# Nanobody mutations against a Methylobacterium DUF1488 protein

The target is a DUF1488 domain-containing protein from Methylobacterium: MPLERYTHGSPHYDAGTEGAIRFPMTDGQRVIACEITAEVLRDTFGEDGSDPLDEFLRHRAAIEAAASRAFDVGSFPNDLMELTTADFRGARPS

The starting nanobody, numbered sequentially rather than by an antibody scheme: QVQLVESGGGLVQPGRSLRLSCAASGYSISIFAMAWYRQAPGKQRELVASITSSGRTNYADSVKGRFTISRDNGKNTVYLQMNSLKPEDTAVYYCNVNHGFYWGQGTQVTVSS

A model of the two together, with the target as the first chain:
Amino acid sequence: MPLERYTHGSPHYDAGTEGAIRFPMTDGQRVIACEITAEVLRDTFGEDGSDPLDEFLRHRAAIEAAASRAFDVGSFPNDLMELTTADFRGARPS
Amino acid sequence: QVQLVESGGGLVQPGRSLRLSCAASGYSISIFAMAWYRQAPGKQRELVASITSSGRTNYADSVKGRFTISRDNGKNTVYLQMNSLKPEDTAVYYCNVNHGFYWGQGTQVTVSS
């Protein structure tokens, strides 16, 4: 079951993790809180000095695709997914 | 629009119990992780208990064995049963949806002799 954007929520800064963006995605059964840090955004997309939320929005489709691939191969028992730079390294093995 | 209304707070003596309720409207909570946080004056907000969409629970060490989170998806409500209350449990308690996505307004719990 691939993750898709949960359209009844907006990406936002996480109150507890400085510089992190949380965004909701769904597999139809539950909503996963996905998280990407400013560090991962910078290391993946290279936009120094950008506001992390603006950078997230510019690359949203690619980030959501990475979240969907990570969901296919992982386990997220807390309904929370923390993306890393590894989640953006090329296509998954076929 | 999601609205979360906490209730059940109050002033109680140490060792007593309270049950907090969080009634949600606007969307079904059944697909979300739900949680209770608390914030005492001058301190950061801290996780107290969480319950996933599948019912898996987690607790802060300071409340483990005394507090129980539960959900009733049919009533669109999450509960926090707080037993053996201590003065250290004094705080505003907040209901939360989806790891910070929506927050309630909070309900005050004061434990004092």

The target site spans strand residues including Arg22, Pro24, Val31 and Ala33, and loop residues around Tyr6–His12, Gln29–Arg30 and Pro77–Asp79. All structures and binding effects here are computed, and only experiments could confirm them. Mutations are always in the binder, and each variant is compared with the parent sequence, the best design so far.

## CDR3 and target His12

What does Ala33Ser/Phe101Asp do? Binder Ala33 grazes target Asn78 and Asp79, while Phe101 rests against target Gly9, His12 and Pro24. The pair is expected to reduce affinity. No reliable pose emerges, perhaps because a charge replaces a ring that covered the target's surface.

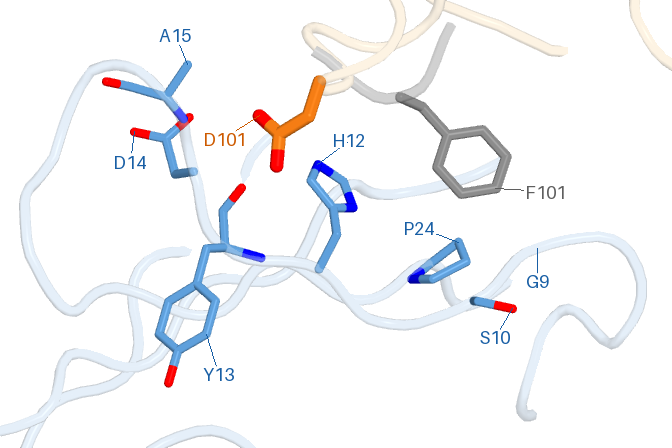
Phe101Asp near target Gly9, His12 and Pro24, with the old side chain gray, the new one orange and target residues blue. Dashes in these pictures mark polar contacts in a single prediction; the text follows the consensus of the predictions, so the two can differ.

How does Phe101Asp fare as part of His99Asp/Phe101Asp? Besides Phe101's contacts, this affects His99, which touches target Ala33 and Leu80 and hydrogen-bonds to Arg22 and Asn78. A large reduction in affinity is expected. The binding mode is uncertain, but two carboxylates would be costly to bury.

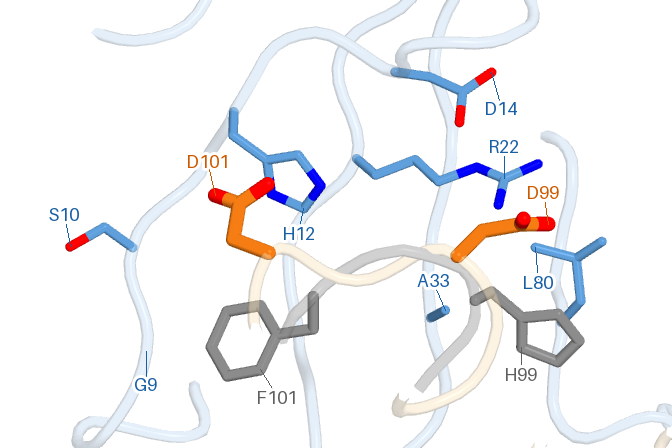
His99Asp/Phe101Asp near target His12, Arg22 and Leu80.

What about Gly100Lys, where the glycine backbone hydrogen-bonds to target His12? It is expected to reduce affinity sharply. The model cannot place this variant with confidence, and the long, positive side chain may fit poorly here.

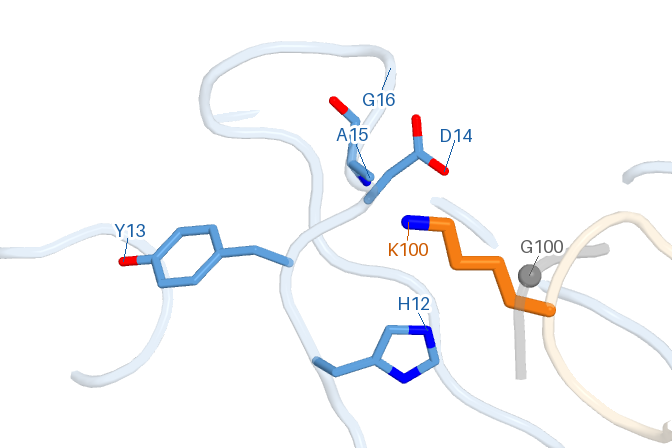
Gly100Lys near target His12, Tyr13 and Asp14.

## The rim and the surface around target Tyr6

Does Gly26Leu/Ser54Ala matter, given that neither residue keeps steady contact with the target? It is expected to enhance affinity and becomes the parent sequence. The new residues make no steady contact either, so the interface offers no explanation.

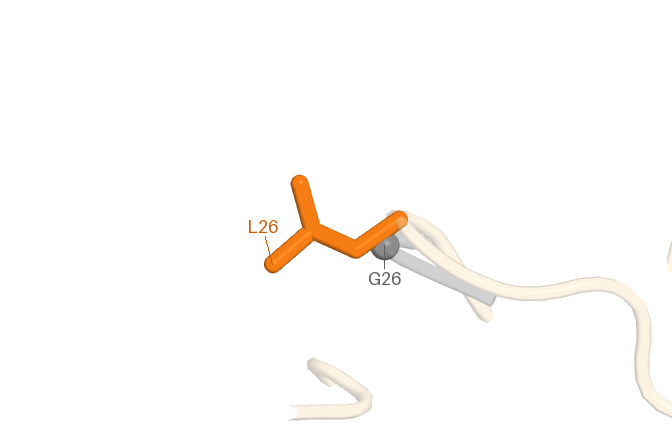
Gly26Leu, with no target residue near enough to draw.

What follows from Phe32Ile/Phe101Leu? Phe32 lies against target Tyr6 and Val31, and Phe101 now meets target His12, Arg22, Phe23 and Pro24. This variant is expected to enhance affinity, and both mutations are kept. Ile32 retains the same partners, while Leu101 touches target Gly9, His12 and Pro24. Smaller hydrophobic side chains may fit more comfortably, though either could be responsible.

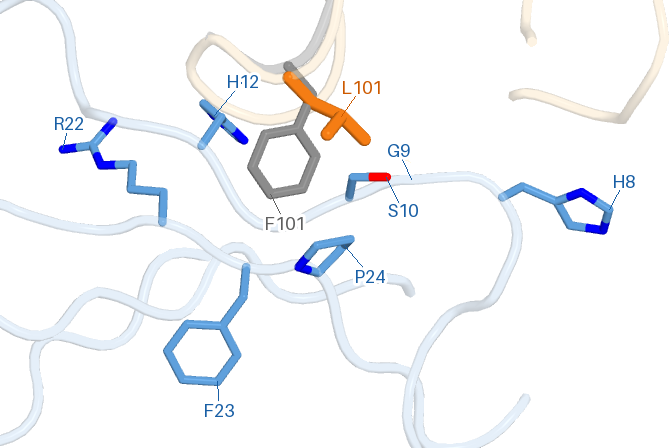
Phe101Leu beside target Gly9, His12 and Pro24.

## CDR3 and the target's strands

What happens with Asn98Asp, at a residue that leans on target Ala33? Affinity is expected to fall. Asp98 forms a salt bridge with target Arg22, but binder His99 trades its contacts with target Arg22 and Ala33 for His12 and Pro24, and binder Ala33 loses target Asp79. The ion pair apparently does not repay this rearrangement.

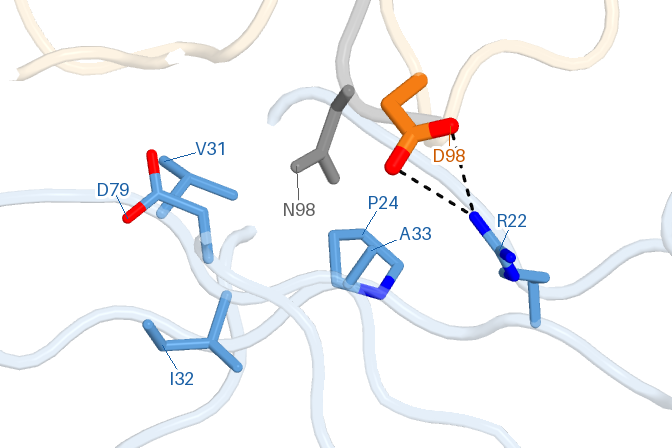
Asn98Asp near target Arg22, Ala33 and Asp79.

How does Ala33His/Asn98Tyr behave? Binder Ala33 sits against target Asp79, and Asn98 against target Ala33. The pair is expected to reduce affinity greatly. There is no dependable pose, and two added rings may crowd the interface.

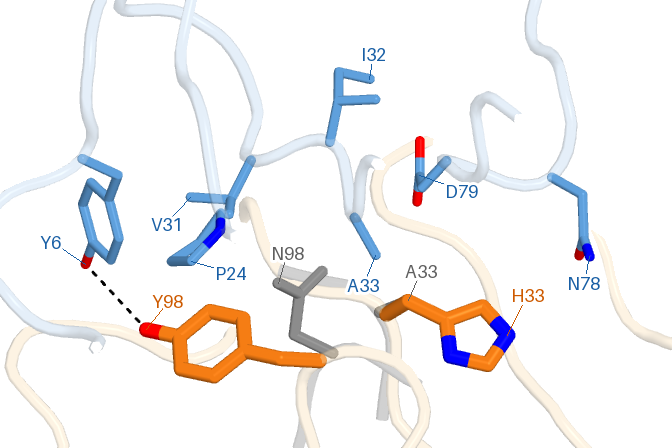
Ala33His/Asn98Tyr near target Ala33, Asn78 and Asp79.

What comes of His99Tyr/Gly100Glu? His99 contacts target Arg22, Ala33, Asn78 and Leu80, and Gly100 bonds to target His12. Affinity is expected to stay about the same, so the parent sequence stands. Tyr99 reaches target Tyr6, Gly9, Pro24, Val31 and Ala33 and takes over the His12 bond, while Glu100 only brushes the target. Binder Asn98 gains hydrogen bonds as Leu101 and Tyr102 lose contacts, so the changes may cancel.

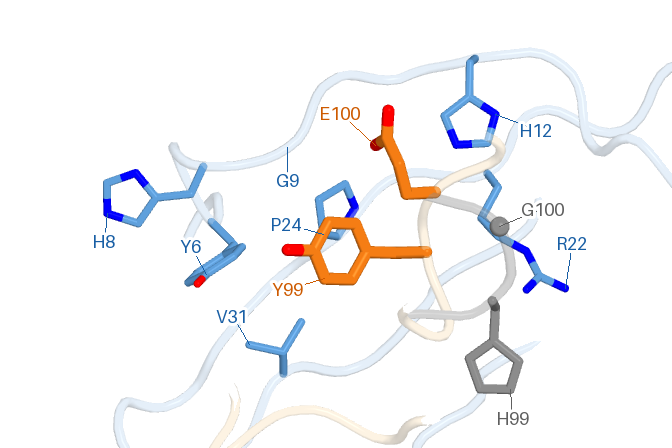
His99Tyr/Gly100Glu near target Tyr6, His12, Pro24 and Val31.

And His99Phe alone, replacing the histidine by target Arg22, Ala33, Asn78 and Leu80? It is expected to enhance affinity and joins the parent sequence. Phe99 settles against target Tyr6, Gly9, Pro24 and Val31, and binder Asn98 gains hydrogen bonds to target Arg22 and the Asp79 backbone. Covering this largely nonpolar patch probably outweighs the contacts that binder Leu101 and Tyr102 give up.

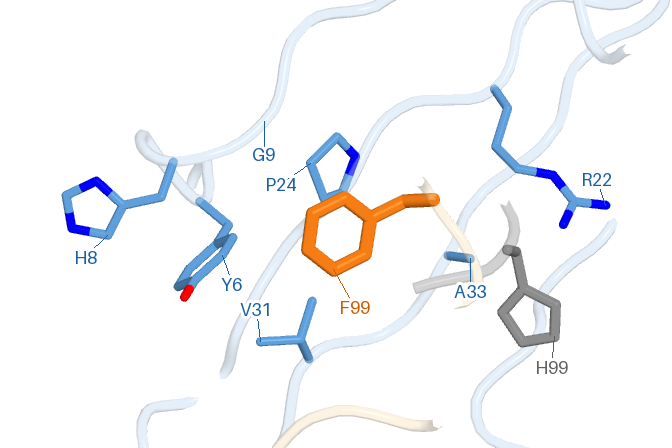
His99Phe among target Tyr6, Gly9, Pro24 and Val31.

## The target's Pro77–Asp79 loop

What is the effect of Ser28Thr/Ala33Ser? Ser28 skims target Tyr6, and binder Ala33 rests on target Asp79. A steep reduction in affinity is expected. Ser33 hydrogen-bonds to Asp79, but Thr28 has no steady partner, and binder Tyr27, Ile31 and Ile32 lose target His8, Arg30 and Tyr6, respectively. The new bond seems a poor exchange for that CDR1 packing.

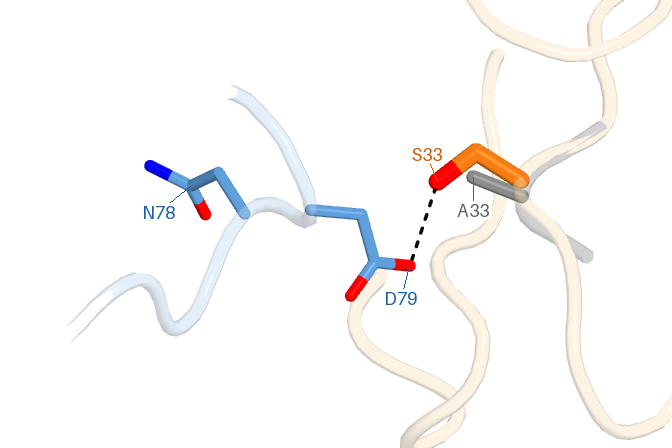
Ala33Ser beside target Asn78 and Asp79.

What about Ala33Met/Ser53Gly? Both original residues meet target Asp79, Ser53 through backbone and side-chain hydrogen bonds. The variant is expected to reduce affinity markedly. Gly53 keeps only the backbone bond, Met33 makes only glancing contact, and binder Ile32 loses target Tyr6. The missing hydroxyl and the added bulk could both contribute.

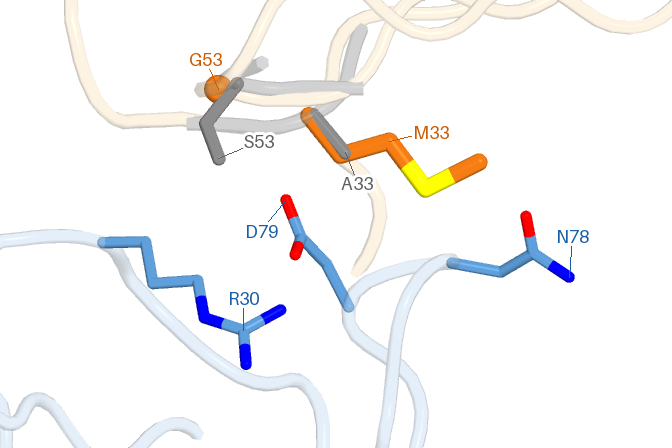
Ala33Met/Ser53Gly near target Arg30, Asn78 and Asp79.

How does Thr52Asn fare, where the threonine nestles against target Asn78? It is expected to reduce affinity. Asn52 instead hydrogen-bonds to the backbone of target Pro77, which suggests that threonine's packing is worth more than this bond.

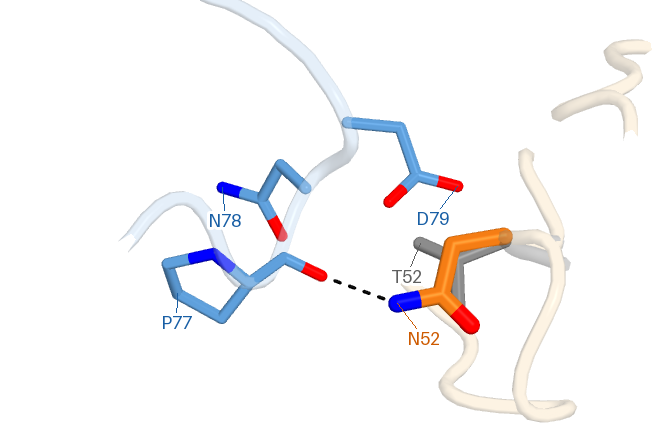
Thr52Asn beside target Pro77, Asn78 and Asp79.

What does Ser53Thr/Phe99Tyr change? Ser53 bonds to target Asp79, and Phe99 covers the patch around target Pro24. Affinity is expected to drop, and the pose shifts. Thr53 keeps the bonds and adds packing on target Arg30, while Tyr99 moves to target Arg22, Ala33, Asn78 and Leu80. Binder Leu101 and Tyr102 regain contacts, but CDR1 loses some. Tyrosine reached the patch in the earlier variant, so its hydroxyl alone may not explain the shift.

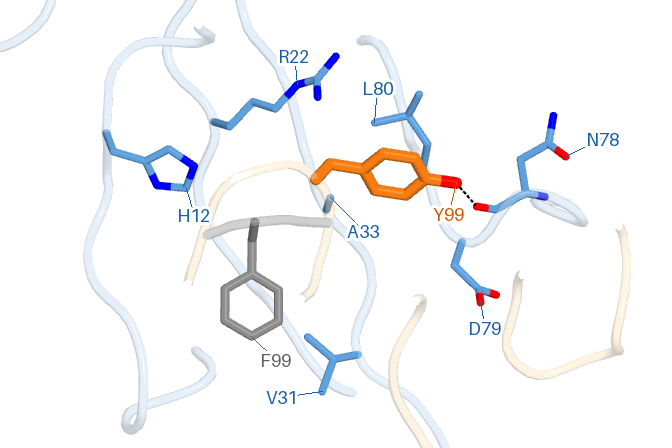
Phe99Tyr near target Arg22, Ala33, Asn78 and Leu80.

## Across the three binding loops

What results from Asn98Thr/Phe99Gln? Asn98 bonds to target Arg22 and Asp79, next to the patch that Phe99 covers. The pair is expected to reduce affinity severely. No clear pose is found, plausibly because it alters a hydrogen-bonding residue and removes a hydrophobic anchor together.

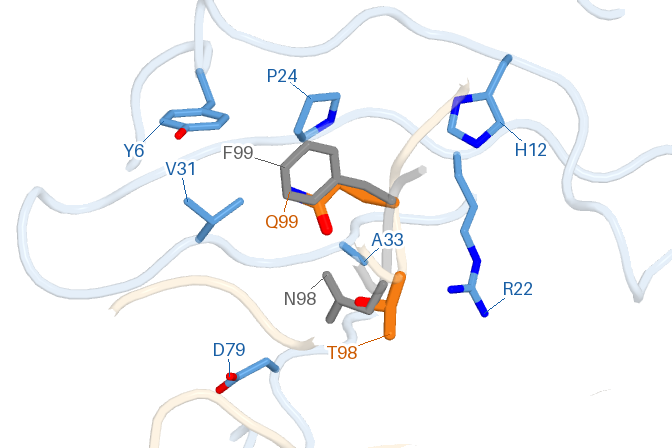
Asn98Thr/Phe99Gln near target Arg22, Pro24 and Asp79.

How does Thr52Ser/Ser53Asp do, at the residues holding target Asn78 and Asp79? Much lower affinity is expected. The pose is unresolved, but Asp53 would put a negative charge beside target Asp79, and Ser52 lacks threonine's methyl group.

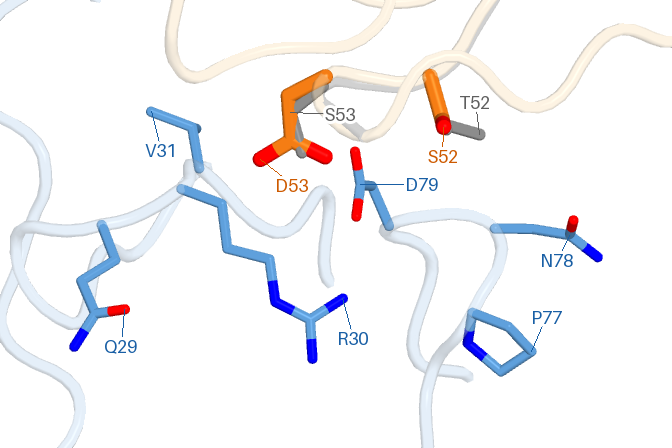
Thr52Ser/Ser53Asp near target Asn78 and Asp79.

And Ile31Gln/Ala33Arg? Ile31 lies along target Gln29, Arg30 and Val31, pairing backbones with Val31, while binder Ala33 touches target Asp79. This is expected to reduce affinity substantially. Without a trustworthy pose, lost hydrophobic packing and arginine's bulk are only possible causes.

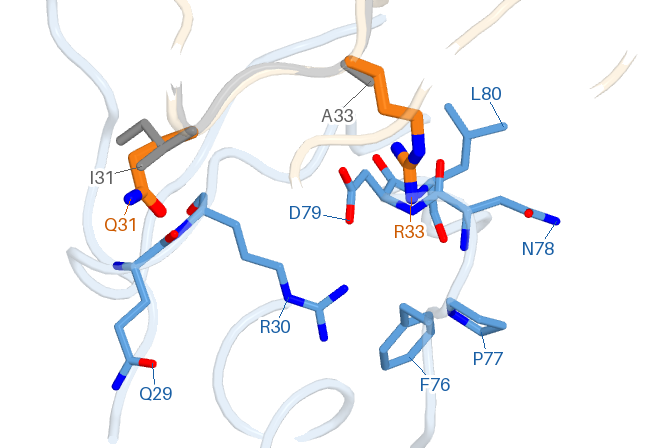
Ile31Gln/Ala33Arg near target Gln29, Arg30 and Asp79.

What does Thr52Tyr/Asn98Tyr bring? Thr52 touches target Asn78, and Asn98 contacts target Arg22, Ala33 and Asp79. A major reduction in affinity is expected. No convincing pose appears, and the rings may be too large for these positions.

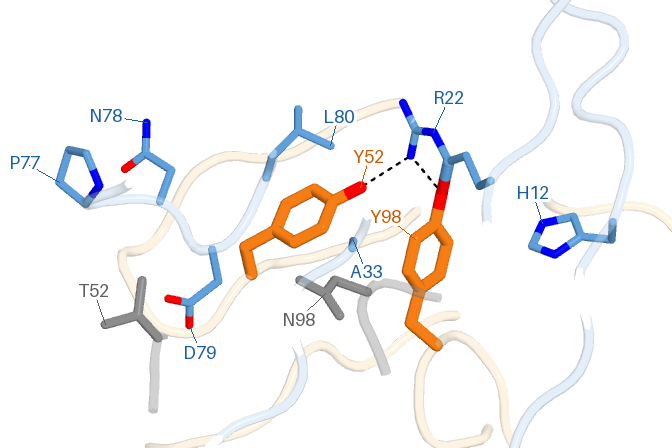
Thr52Tyr/Asn98Tyr near target Arg22, Asn78 and Asp79.

What about Asn98Ala/Phe99Gln, at the residues engaging target Arg22, Asp79 and the Pro24 patch? It is expected to reduce affinity heavily, again with no settled pose. Alanine cannot make side-chain hydrogen bonds, and glutamine is probably a poor cover for a nonpolar surface.

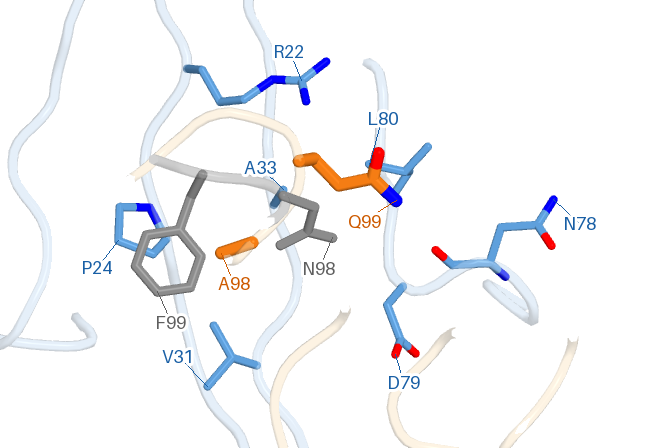
Asn98Ala/Phe99Gln near target Arg22, Pro24 and Asp79.

## The whole interface

The best design carries Gly26Leu/Phe32Ile/Ser54Ala/His99Phe/Phe101Leu: QVQLVESGGGLVQPGRSLRLSCAASLYSISIIAMAWYRQAPGKQRELVASITSAGRTNYADSVKGRFTISRDNGKNTVYLQMNSLKPEDTAVYYCNVNFGLYWGQGTQVTVSS

It is expected to enhance affinity greatly over the starting nanobody, and its interface is modelled with moderate confidence.

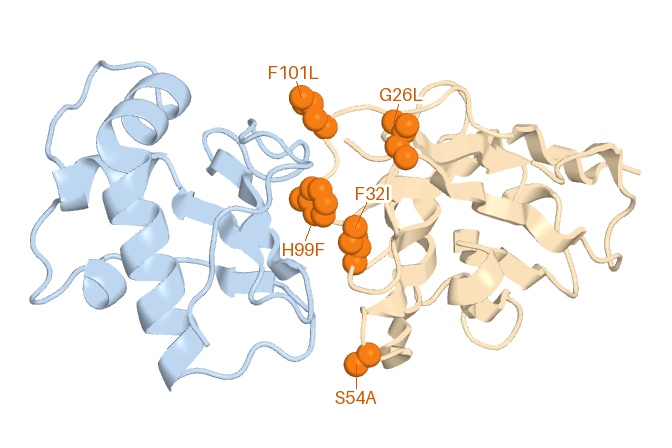
The final complex, with the target pale blue, the binder pale orange and the mutated side chains as orange spheres.

The predictions favor a hydrophobic center, with binder Phe99 over target Tyr6, Gly9, Pro24 and Val31. Around it, they favor aliphatic binder residues: Ile31 and Ile32 along target Val31, and Leu101 at target His12. Leu26 and Ala54 are favored as a pair, for reasons unknown.

Toward target Arg22 and the Pro77–Asp79 loop, they favor compact, neutral binder side chains: Ala33 and Thr52 for packing, and Ser53 and Asn98 for hydrogen bonds.

They disfavor lysine at binder position 100, aspartate at 53, 98, 99 or 101, glutamine at 31 or 99, and bulk at 33, 52 or 98, although most of these appear only in paired mutations. A new hydrogen bond or salt bridge is not predicted to help here when it comes at the cost of existing packing.